# Antibody variants against a putative zinc ribbon domain-containing protein

The target was a putative zinc ribbon domain-containing protein from Bacteroidota.

Target sequence: MENKIICQSCGMPLDTEAVKGTEKNGLKSNEYCKYCYEDGTFKNPKMNLEDMENNVKNQMKKLELHEYAIQKAVNILPALKRWKSN

Starting antibody Fv, numbered sequentially along each chain: VH: EVQLVESGAEVKKPGASVKVSCKASGYTSTNYLMHWVRQAPGQRLEWMGWILPQYDAIKYSQKFQDRVTITRDTSASTAYMELSSLRSEDTAIYYCARMDILFLLAGGSSDTGLEYYWGQGTLVTVSS VL: QSALTQPASVSGSPGQSITISCTGTSSDVGSSDDISWFQQHPGKAPKLMLYDVSKRPSGVSSRFSGSKSGNTASLTISGLQAEDEADYYCSSDFPSFVMVFGGGTKLTVL

A model of the two together, with the target as the first chain:
């Protein structure tokens, strides 16, 4: 059983160095994926939690994934570092 | 960063099967959609199906669904496409093409967008 | 079963702009911005040039641009160069990443 490091913005697994974002010093992030985060900043800075929830839901529906998987992915978002206490 | 290497060219007789492999190097994530696409000589690109290992999801082209099987071996970072009951019109170059699904789920609107990685292609020749 | 319609060939001189059209239906090209363009040189795998109608992946020149109106998507190449001579394919993957390709357009640089 792998303990997955997940992107604290979109919830996707960060299971290889290639999918990790970068900090300002160019080192790989262990908290955010490369599509959310580059050079120490978010690439989608205007997105709020509801926007991310809708995007995850809509994209997973396009992939024809089961509602259970979609709901599970959406339900973890509020607890992620980027979104909580904001 | 990600390179896709396909298995070597094959010569098959009608009625046989072929199994083409596509191995990713330097990238072991299951967060991708792997398409299989073929191109007969002088013809357009033709989609055969995709596999999404993260969610154990597969979709086949209606044209090929009775003859194609797409599988993967996640521990070897390898996807497979097997086409059975080969005919001469199945002579084509078979490509794997990998799309990173993290882009889609991260919002898809960033300037550093979608990446597609293509294998070099596998020529399958079907002749008697 | 739906195919996307492209002209069989287009040509241009170095430095000019050319446009390649890709016509589908209201149920594919007209329904979403899930439109991509691929460049293919002889003997090579395709290369993604544009996605989501007009977005360029990293490393693709700004000479490549895209647009869509109604059921027709367009790829425009400005400042035409000899290495742009290739086959160009549009594709739609709406709704389920089921890819439908156009017939391809051979671009000749004269």
């Amino acid at each position: 059983m792998e303990n997955k490091i997940i992107c604290q913005s979109c919830g996707m697994p960060l299971d290889t160095e290639a999918v990790k974002g970068t900090e300002k010093n160019g080192l790989k992030s262990n908290e955010y994926c490369k599509y959310c985060y580059e050079d120490g900043t978010f690439k989608n800075p205007k997105m709020n939690l509801e926007d991310m929830e809708n995007n995850v839901k809509n994209q997973m529906k396009k992939l024809e994934l089961h509602e259970y998987a979609i709901q599970k992915a959406v339900n973890i978002l509020p607890a992620l570092k980027r979104w909580k206490s904001n | 960063e990600v390179q896709l290497v396909e298995s070597g060219a094959e010569v098959k007789k009608p009625g046989a099967s072929v199994k083409v492999s596509c191995k990713a190097s330097g990238y072991t994530s299951t967060n991708y959609l792997m398409h299989w696409v073929r191109q007969a000589p002088g013809q357009r690109l033709e989609w055969m199906g995709w596999i999404l290992p993260q969610y154990d999801a597969i979709k086949y082209s209606q044209k090929f669904q009775d003859r194609v099987t797409i599988t993967r071996d996640t521990s070897a970072s390898t996807a497979y496409m097997e086409l059975s009951s080969l005919r001469s019109e199945d002579t084509a170059i078979y490509y794997c093409a990998r799309m990173d699904i993290l882009f889609l789920l991260a919002g898809g609107s960033s300037d550093t967008g979608l990446e597609y990685y293509w294998g070099q292609g596998t020529l399958v020749t079907v002749s008697s | 079963q739906s195919a996307l319609t492209q002209p069989a060939s287009v040509s241009g001189s170095p430095g000019q702009s050319i446009t390649i059209s890709c016509t589908g239906t209201s149920s594919d090209v007209g329904s979403s911005d899930d439109i991509s363009w691929f460049q293919q040189h002889p003997g090579k795998a395709p290369k993604l040039m544009l996605y989501d109608v007009s977005k360029r992946p990293s490393g693709v020149s700004s000479r490549f641009s895209g647009s869509k109106s109604g059921n027709t998507a367009s790829l425009t190449i400005s400042g035409l160069q000899a290495e742009d001579e290739a086959d160009y394919y549009c594709s739609s993957d709406f709704p389920s990443f089921v890819m439908v390709f156009g017939g391809g357009t051979k671009l000749t640089v004269l």

All structures and effects on binding described here were computed predictions, not measurements.

## 1. Heavy-chain S110→D

Heavy-chain S110, in CDR-H3, had no persistent contact with the target. With aspartate there, the variant was predicted to bind better and became the parent. D110 made no lasting contact either, so the contacts did not explain the gain.

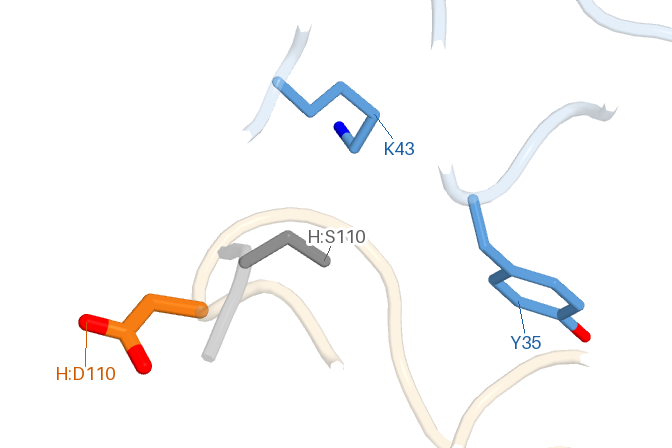
Heavy-chain S110→D with target Y35 and K43, showing the old side chain in gray, the new in orange and target residues in blue. Throughout, dashed lines are the polar contacts of just the one model drawn; the text follows the consensus of the predictions, so the two can differ.

## 2. Heavy-chain T28→S + L102→H + L105→F

Heavy-chain T28 grazed target T16. In CDR-H3, L102 lay against target M12, V19, C33 and Y35, while L105 touched M12 and hydrogen-bonded through its backbone to N55.

This variant was far more likely to bind, by the model, and all three mutations were kept. S28 remained peripheral, and H102 retained the leucine's partners. F105 added packing against target V56, Q59 and M60. Its larger ring plausibly filled a methionine-rich surface better, although its contribution was not isolated.

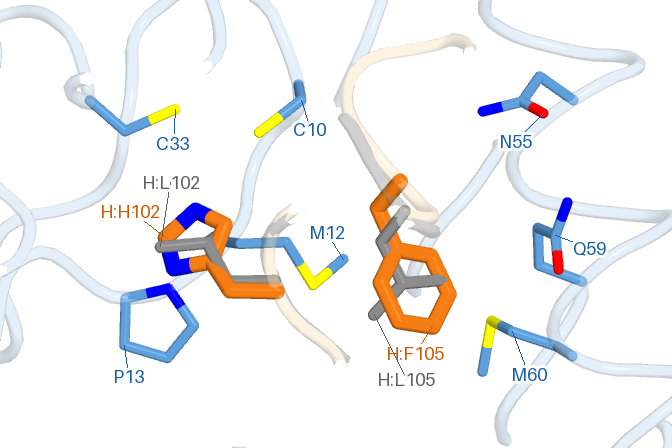
Heavy-chain L105→F and L102→H with target C10, M12, P13, C33, N55, Q59 and M60.

## 3. Heavy-chain N31→R + F105→Y + light-chain P95→I

Heavy-chain N31, in CDR-H1, brushed target M12 and P13, and F105 held its new contacts. Light-chain P95, in CDR-L3, only skimmed target K62.

The variant was predicted to bind far worse and was dropped. R31 formed a salt bridge with target D15, and I95 had no stable partner. Y105 moved toward target C10 and G11, keeping M12 but losing N55, V56, Q59 and M60. Its hydroxyl may have suited that largely nonpolar site poorly.

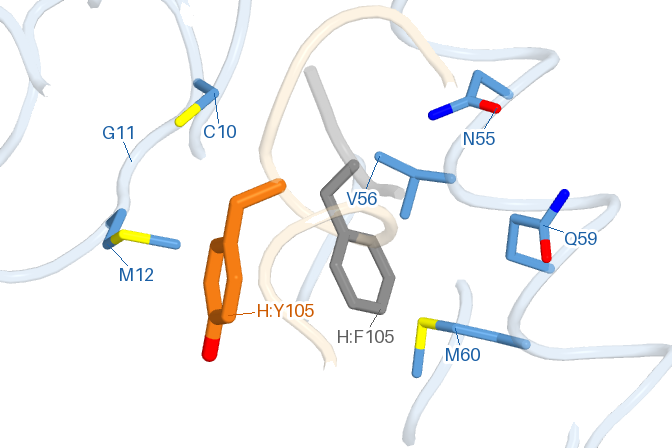
Heavy-chain F105→Y with target C10, G11, M12, N55, V56, Q59 and M60.

## 4. Heavy-chain K59→S + S109→F

Heavy-chain K59, in CDR-H2, formed a salt bridge with target E64, while S109, in CDR-H3, lightly touched Y35 and K43.

By the model, the variant was far less likely to bind, and the parent stayed. No reliable pose emerged, so new contacts could not be assigned. Losing the charge pair or crowding the loop with phenylalanine could each have contributed.

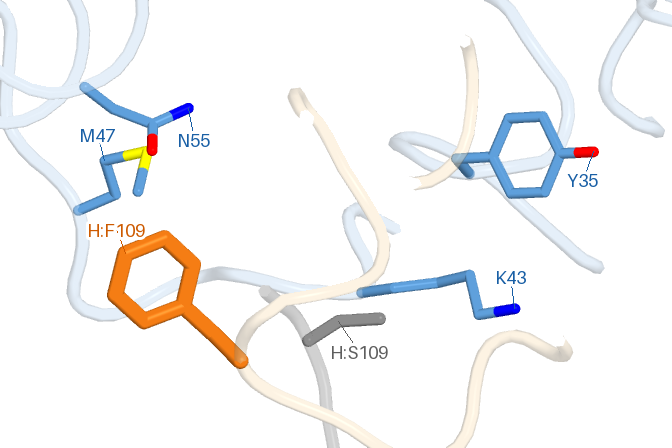
Heavy-chain S109→F laid onto the parent's pose, with target Y35, K43, M47 and N55.

## 5. Heavy-chain L104→D + D111→G

In heavy-chain CDR-H3, L104 rested on target Q59 and made a backbone hydrogen bond to N55. D111 formed a salt bridge with target K43.

Predicted binding was far worse, and neither mutation was retained. D104 preserved the leucine's contacts, but G111 gave up the salt bridge. That loss, added glycine flexibility or the cost of partly burying a carboxylate may have been responsible.

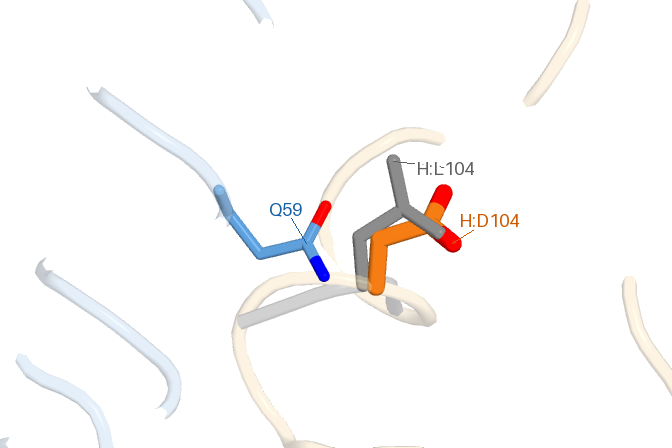
Heavy-chain L104→D with target Q59.

## 6. Heavy-chain A106→G

Heavy-chain A106, in CDR-H3, sat against target Y35 with its backbone hydrogen-bonded to N44. Removing its methyl group left the variant far less likely to bind, by the model, so alanine stayed.

G106 lost both interactions and only brushed its surroundings, and the salt bridge from heavy-chain D111 to target K43 disappeared. The methyl probably both filled space and restrained the backbone.

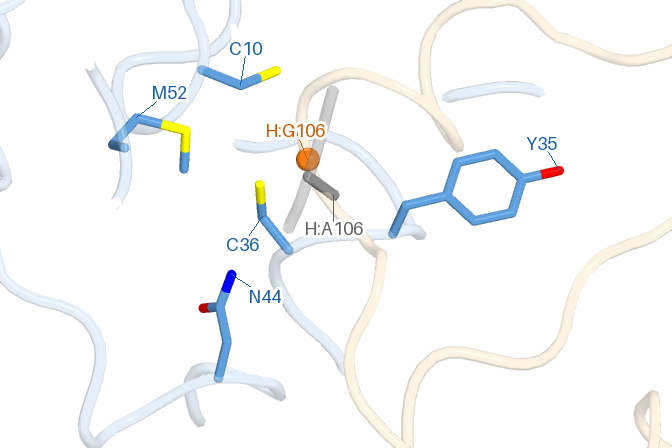
Heavy-chain A106→G with target C10, Y35, C36, N44 and M52.

## 7. Heavy-chain L33→D + L104→S

Heavy-chain L33, in CDR-H1, contacted target L63, and L104 lay by N55 and Q59. The variant was predicted to bind far worse and was discarded.

The pose shifted. D33 had no lasting contact, while S104 touched target Y35 and made its backbone hydrogen bond to Q59 instead of N55. Replacing both leucines with small polar residues likely removed packing that positioned the loops.

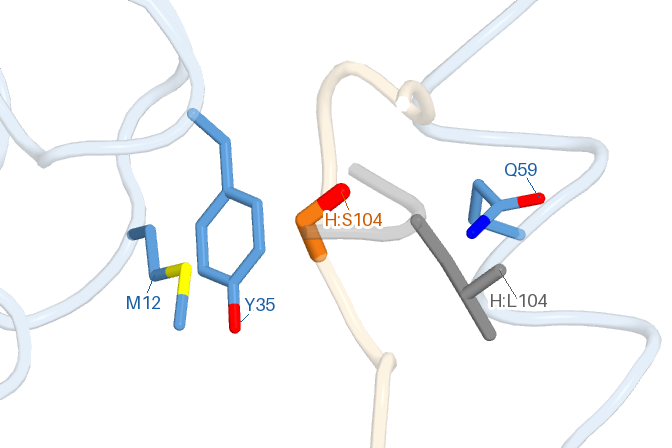
Heavy-chain L104→S with target M12, Y35 and Q59.

## 8. Heavy-chain A57→K + G107→R

Heavy-chain A57, in CDR-H2, grazed target L65, and G107, in CDR-H3, grazed M47 and N55. Together, the mutations made binding more likely, by the model, and this variant became the parent.

K57 lay against target E64 and hydrogen-bonded to its backbone. R107 made a backbone hydrogen bond to target N55 and both packed against and hydrogen-bonded to Q59. Heavy-chain N31 also gained a hydrogen bond to target D15. These additions apparently outweighed the like charge of target K62 near R107 and the loss of heavy-chain D111's salt bridge.

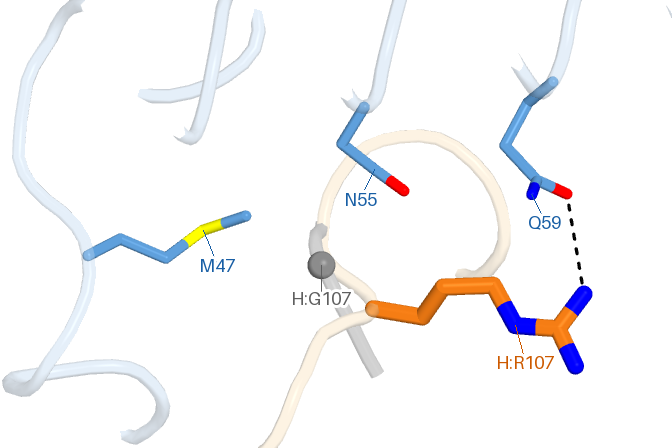
Heavy-chain G107→R with target M47, N55 and Q59.

## 9. Heavy-chain D100→M + light-chain F97→D

Heavy-chain D100, in CDR-H3, touched and hydrogen-bonded to target Y35. Light-chain F97, in CDR-L3, covered target K62 and L63.

The parent was retained, as the variant was predicted to bind far worse. M100 still touched Y35 but lost the hydrogen bond. D97 stayed beside K62 and L63 without forming a salt bridge. Each mutation seemed to mismatch its site, removing an acceptor beside a tyrosine or placing charge against a leucine.

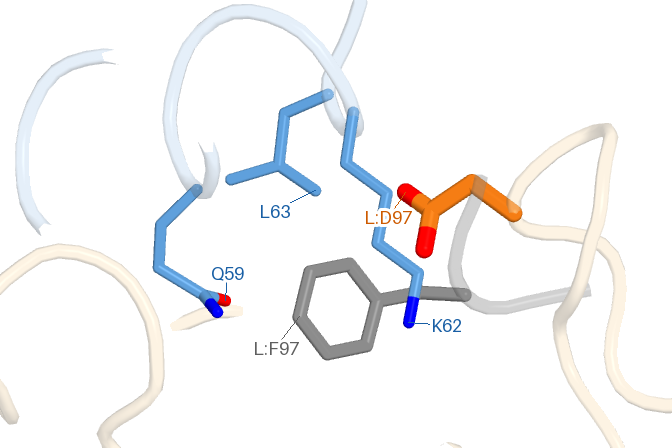
Light-chain F97→D with target Q59, K62 and L63.

## 10. Heavy-chain L104→N

Heavy-chain L104 still engaged target N55 and Q59. With asparagine as the only change, the variant was far less likely to bind, by the model, and was set aside.

N104 occupied another site, touching target Y35 and C36 and hydrogen-bonding to N44 and the Y35 backbone. Heavy-chain N31 lost target M12, P13 and D15. The new hydrogen bonds apparently did not repay the disruption of the leucine's arrangement.

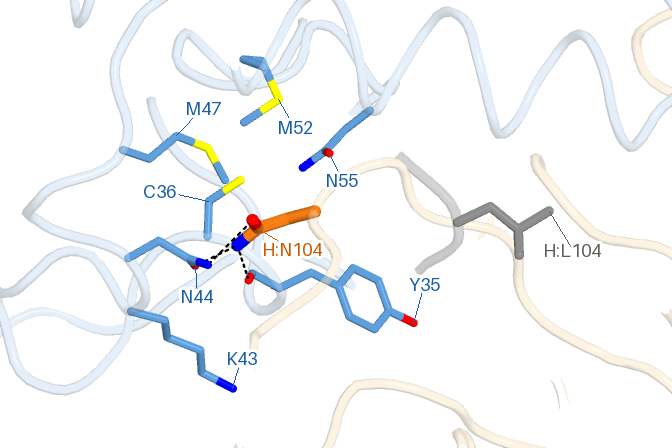
Heavy-chain L104→N, with the parent laid onto the new pose, beside target Y35, C36, K43, N44, M47, M52 and N55.

## 11. Heavy-chain F103→I + R107→N + D110→L

In heavy-chain CDR-H3, F103 leaned on target Y35 and R107 engaged N55 and Q59. D110 by now touched target N44 and K46 and hydrogen-bonded to the K46 backbone.

This combination was predicted to bind far worse and went no further. I103 kept Y35, but N107 made only glancing contacts and L110 no persistent ones. Asparagine was probably too short to replace arginine, and leucine's side chain could not hydrogen-bond.

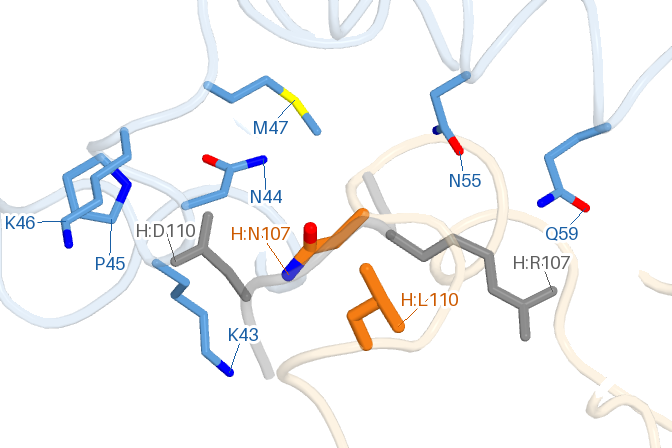
Heavy-chain R107→N and D110→L with target K43, N44, P45, K46, M47, N55 and Q59.

## 12. Heavy-chain Y27→F + T112→V

Heavy-chain Y27, in CDR-H1, touched target T16. T112, in CDR-H3, lay against target K43 and N44, with a backbone hydrogen bond to K43.

The variant was predicted to bind better and replaced the parent. Both residues kept their contacts, and V112 also reached target Y35. Neither old hydroxyl had hydrogen-bonded to the target, so removing them may have lowered the cost of shedding water.

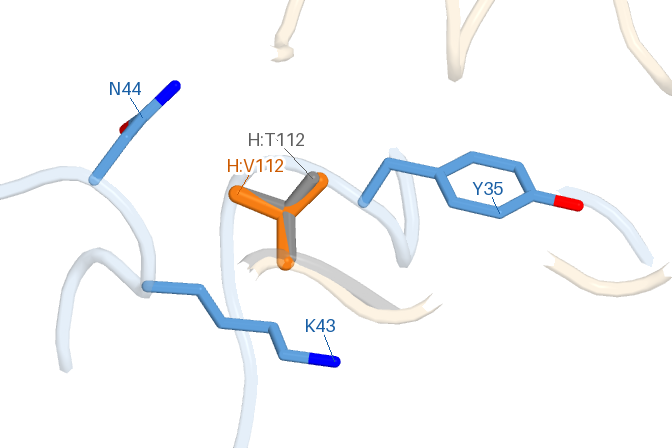
Heavy-chain T112→V with target Y35, K43 and N44.

## 13. Heavy-chain F103→R + L104→N + light-chain F97→Y

Heavy-chain F103 contacted target Y35, heavy-chain L104 met N55 and Q59, and light-chain F97 covered K62 and L63. The model made this variant far less likely to bind, and it was rejected.

R103 moved to target C10, G11, M12 and V56, while N104 again bonded to N44 and the Y35 backbone. Y97 kept its packing and added a hydrogen bond to target Q59. The rearrangement of CDR-H3 probably cost more than these bonds supplied.

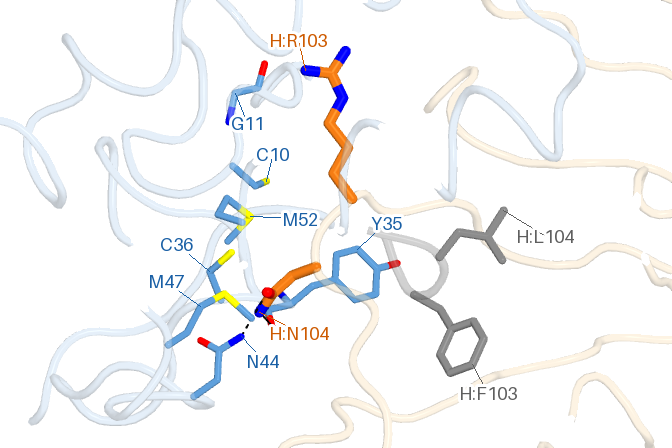
Heavy-chain L104→N and F103→R, with the parent laid onto the new pose, beside target C10, G11, Y35, C36, N44, M47 and M52.

## 14. Heavy-chain L104→N + light-chain F97→Y

Here heavy-chain F103 was left alone, and the mutations affected only the leucine by target N55 and Q59 and the ring over K62 and L63. Predicted binding was worse than the parent's, which remained in place.

The pose shifted, with N104 again at target Y35, C36 and N44, and Y97 bonded to Q59. The smaller loss than in variant 13 suggested that F103→R had added harm in that combination.

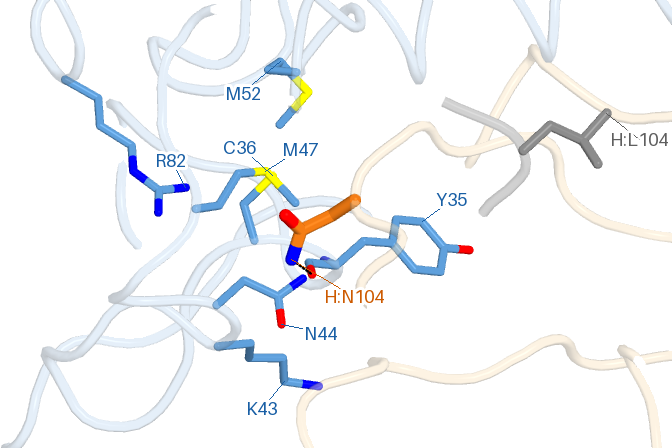
Heavy-chain L104→N, with the parent laid onto the new pose, beside target Y35, C36, K43, N44, M47, M52 and R82.

## 15. Heavy-chain R107→G + D111→N

Heavy-chain R107 hydrogen-bonded to target N55 and Q59, whereas D111 no longer had a stable partner. The variant was less likely to bind, by the model, and was not kept.

G107 merely brushed target M47 and N55, N111 stayed unengaged, and heavy-chain D110 lost its contact with target N44 and its bond to K46. The arginine may have helped organize the loop as well as binding directly.

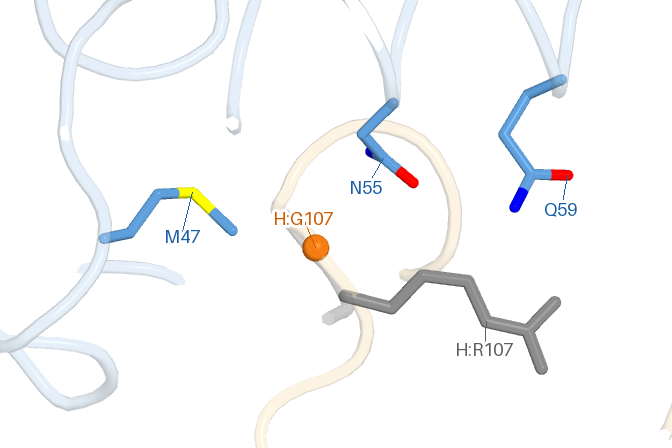
Heavy-chain R107→G with target M47, N55 and Q59.

## 16. Heavy-chain F103→R + R107→G + light-chain F97→Y

In the parent, heavy-chain F103 touched target Y35, heavy-chain R107 held N55 and Q59, and light-chain F97 rested on K62 and L63. The variant was predicted to bind worse, leaving the parent unchanged.

R103 stayed on Y35 this time, and Y97 again bonded to Q59, but G107 made only faint contacts. As in variant 15, losing the arginine's interactions was a plausible cause, though it was never tested alone.

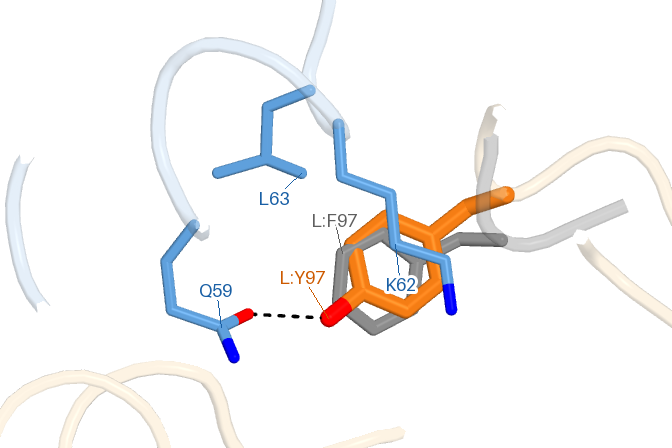
Light-chain F97→Y with target Q59, K62 and L63.

## The best design and what the target favored

Variant 12 was the best overall, predicted to bind far better than the starting antibody and with a confidently modelled interface. It carried heavy-chain Y27→F + T28→S + A57→K + L102→H + L105→F + G107→R + S110→D + T112→V.

Final sequence: VH: EVQLVESGAEVKKPGASVKVSCKASGFSSTNYLMHWVRQAPGQRLEWMGWILPQYDKIKYSQKFQDRVTITRDTSASTAYMELSSLRSEDTAIYYCARMDIHFLFARGSDDVGLEYYWGQGTLVTVSS VL: QSALTQPASVSGSPGQSITISCTGTSSDVGSSDDISWFQQHPGKAPKLMLYDVSKRPSGVSSRFSGSKSGNTASLTISGLQAEDEADYYCSSDFPSFVMVFGGGTKLTVL

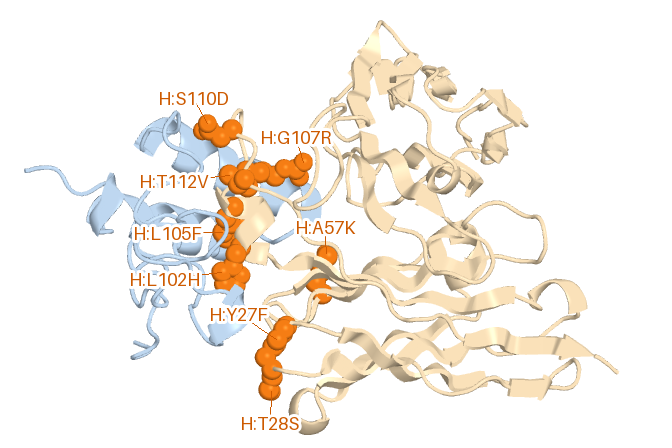
The final complex, with the target in pale blue, the antibody in pale orange and side chains that differ from the start as orange spheres.

The predictions favored a closely fitted heavy-chain CDR-H3. Its core was a nonpolar ring at 105 against target M12, V56 and M60, leucine at 104 by Q59, and alanine at 106 against Y35, all with backbone hydrogen bonds to N55 or N44. Target Y35 also took packing from heavy-chain H102, F103 and V112 and a hydrogen bond from D100. Long, polar R107 reached target Q59, and D110 met the K46 backbone.

Around this core, the favored designs covered target L63 with hydrophobic residues, including heavy-chain L33 and light-chain F97. They matched target E64 with heavy-chain K57 and K59, target K34 with heavy-chain E115, and target K62 with light-chain D34 and D93.

The clearest changes to avoid were heavy-chain L104→N and A106→G, each unfavorable alone. With less certainty, because they came in combinations, the predictions also disfavored other polar residues at heavy-chain 104, tyrosine at 105, shorter residues at 107, loss of the charge at 59 or 100, and acidic residues against target L63. Extra hydrogen bonds did not appear to help when they came at the expense of the loop's fit.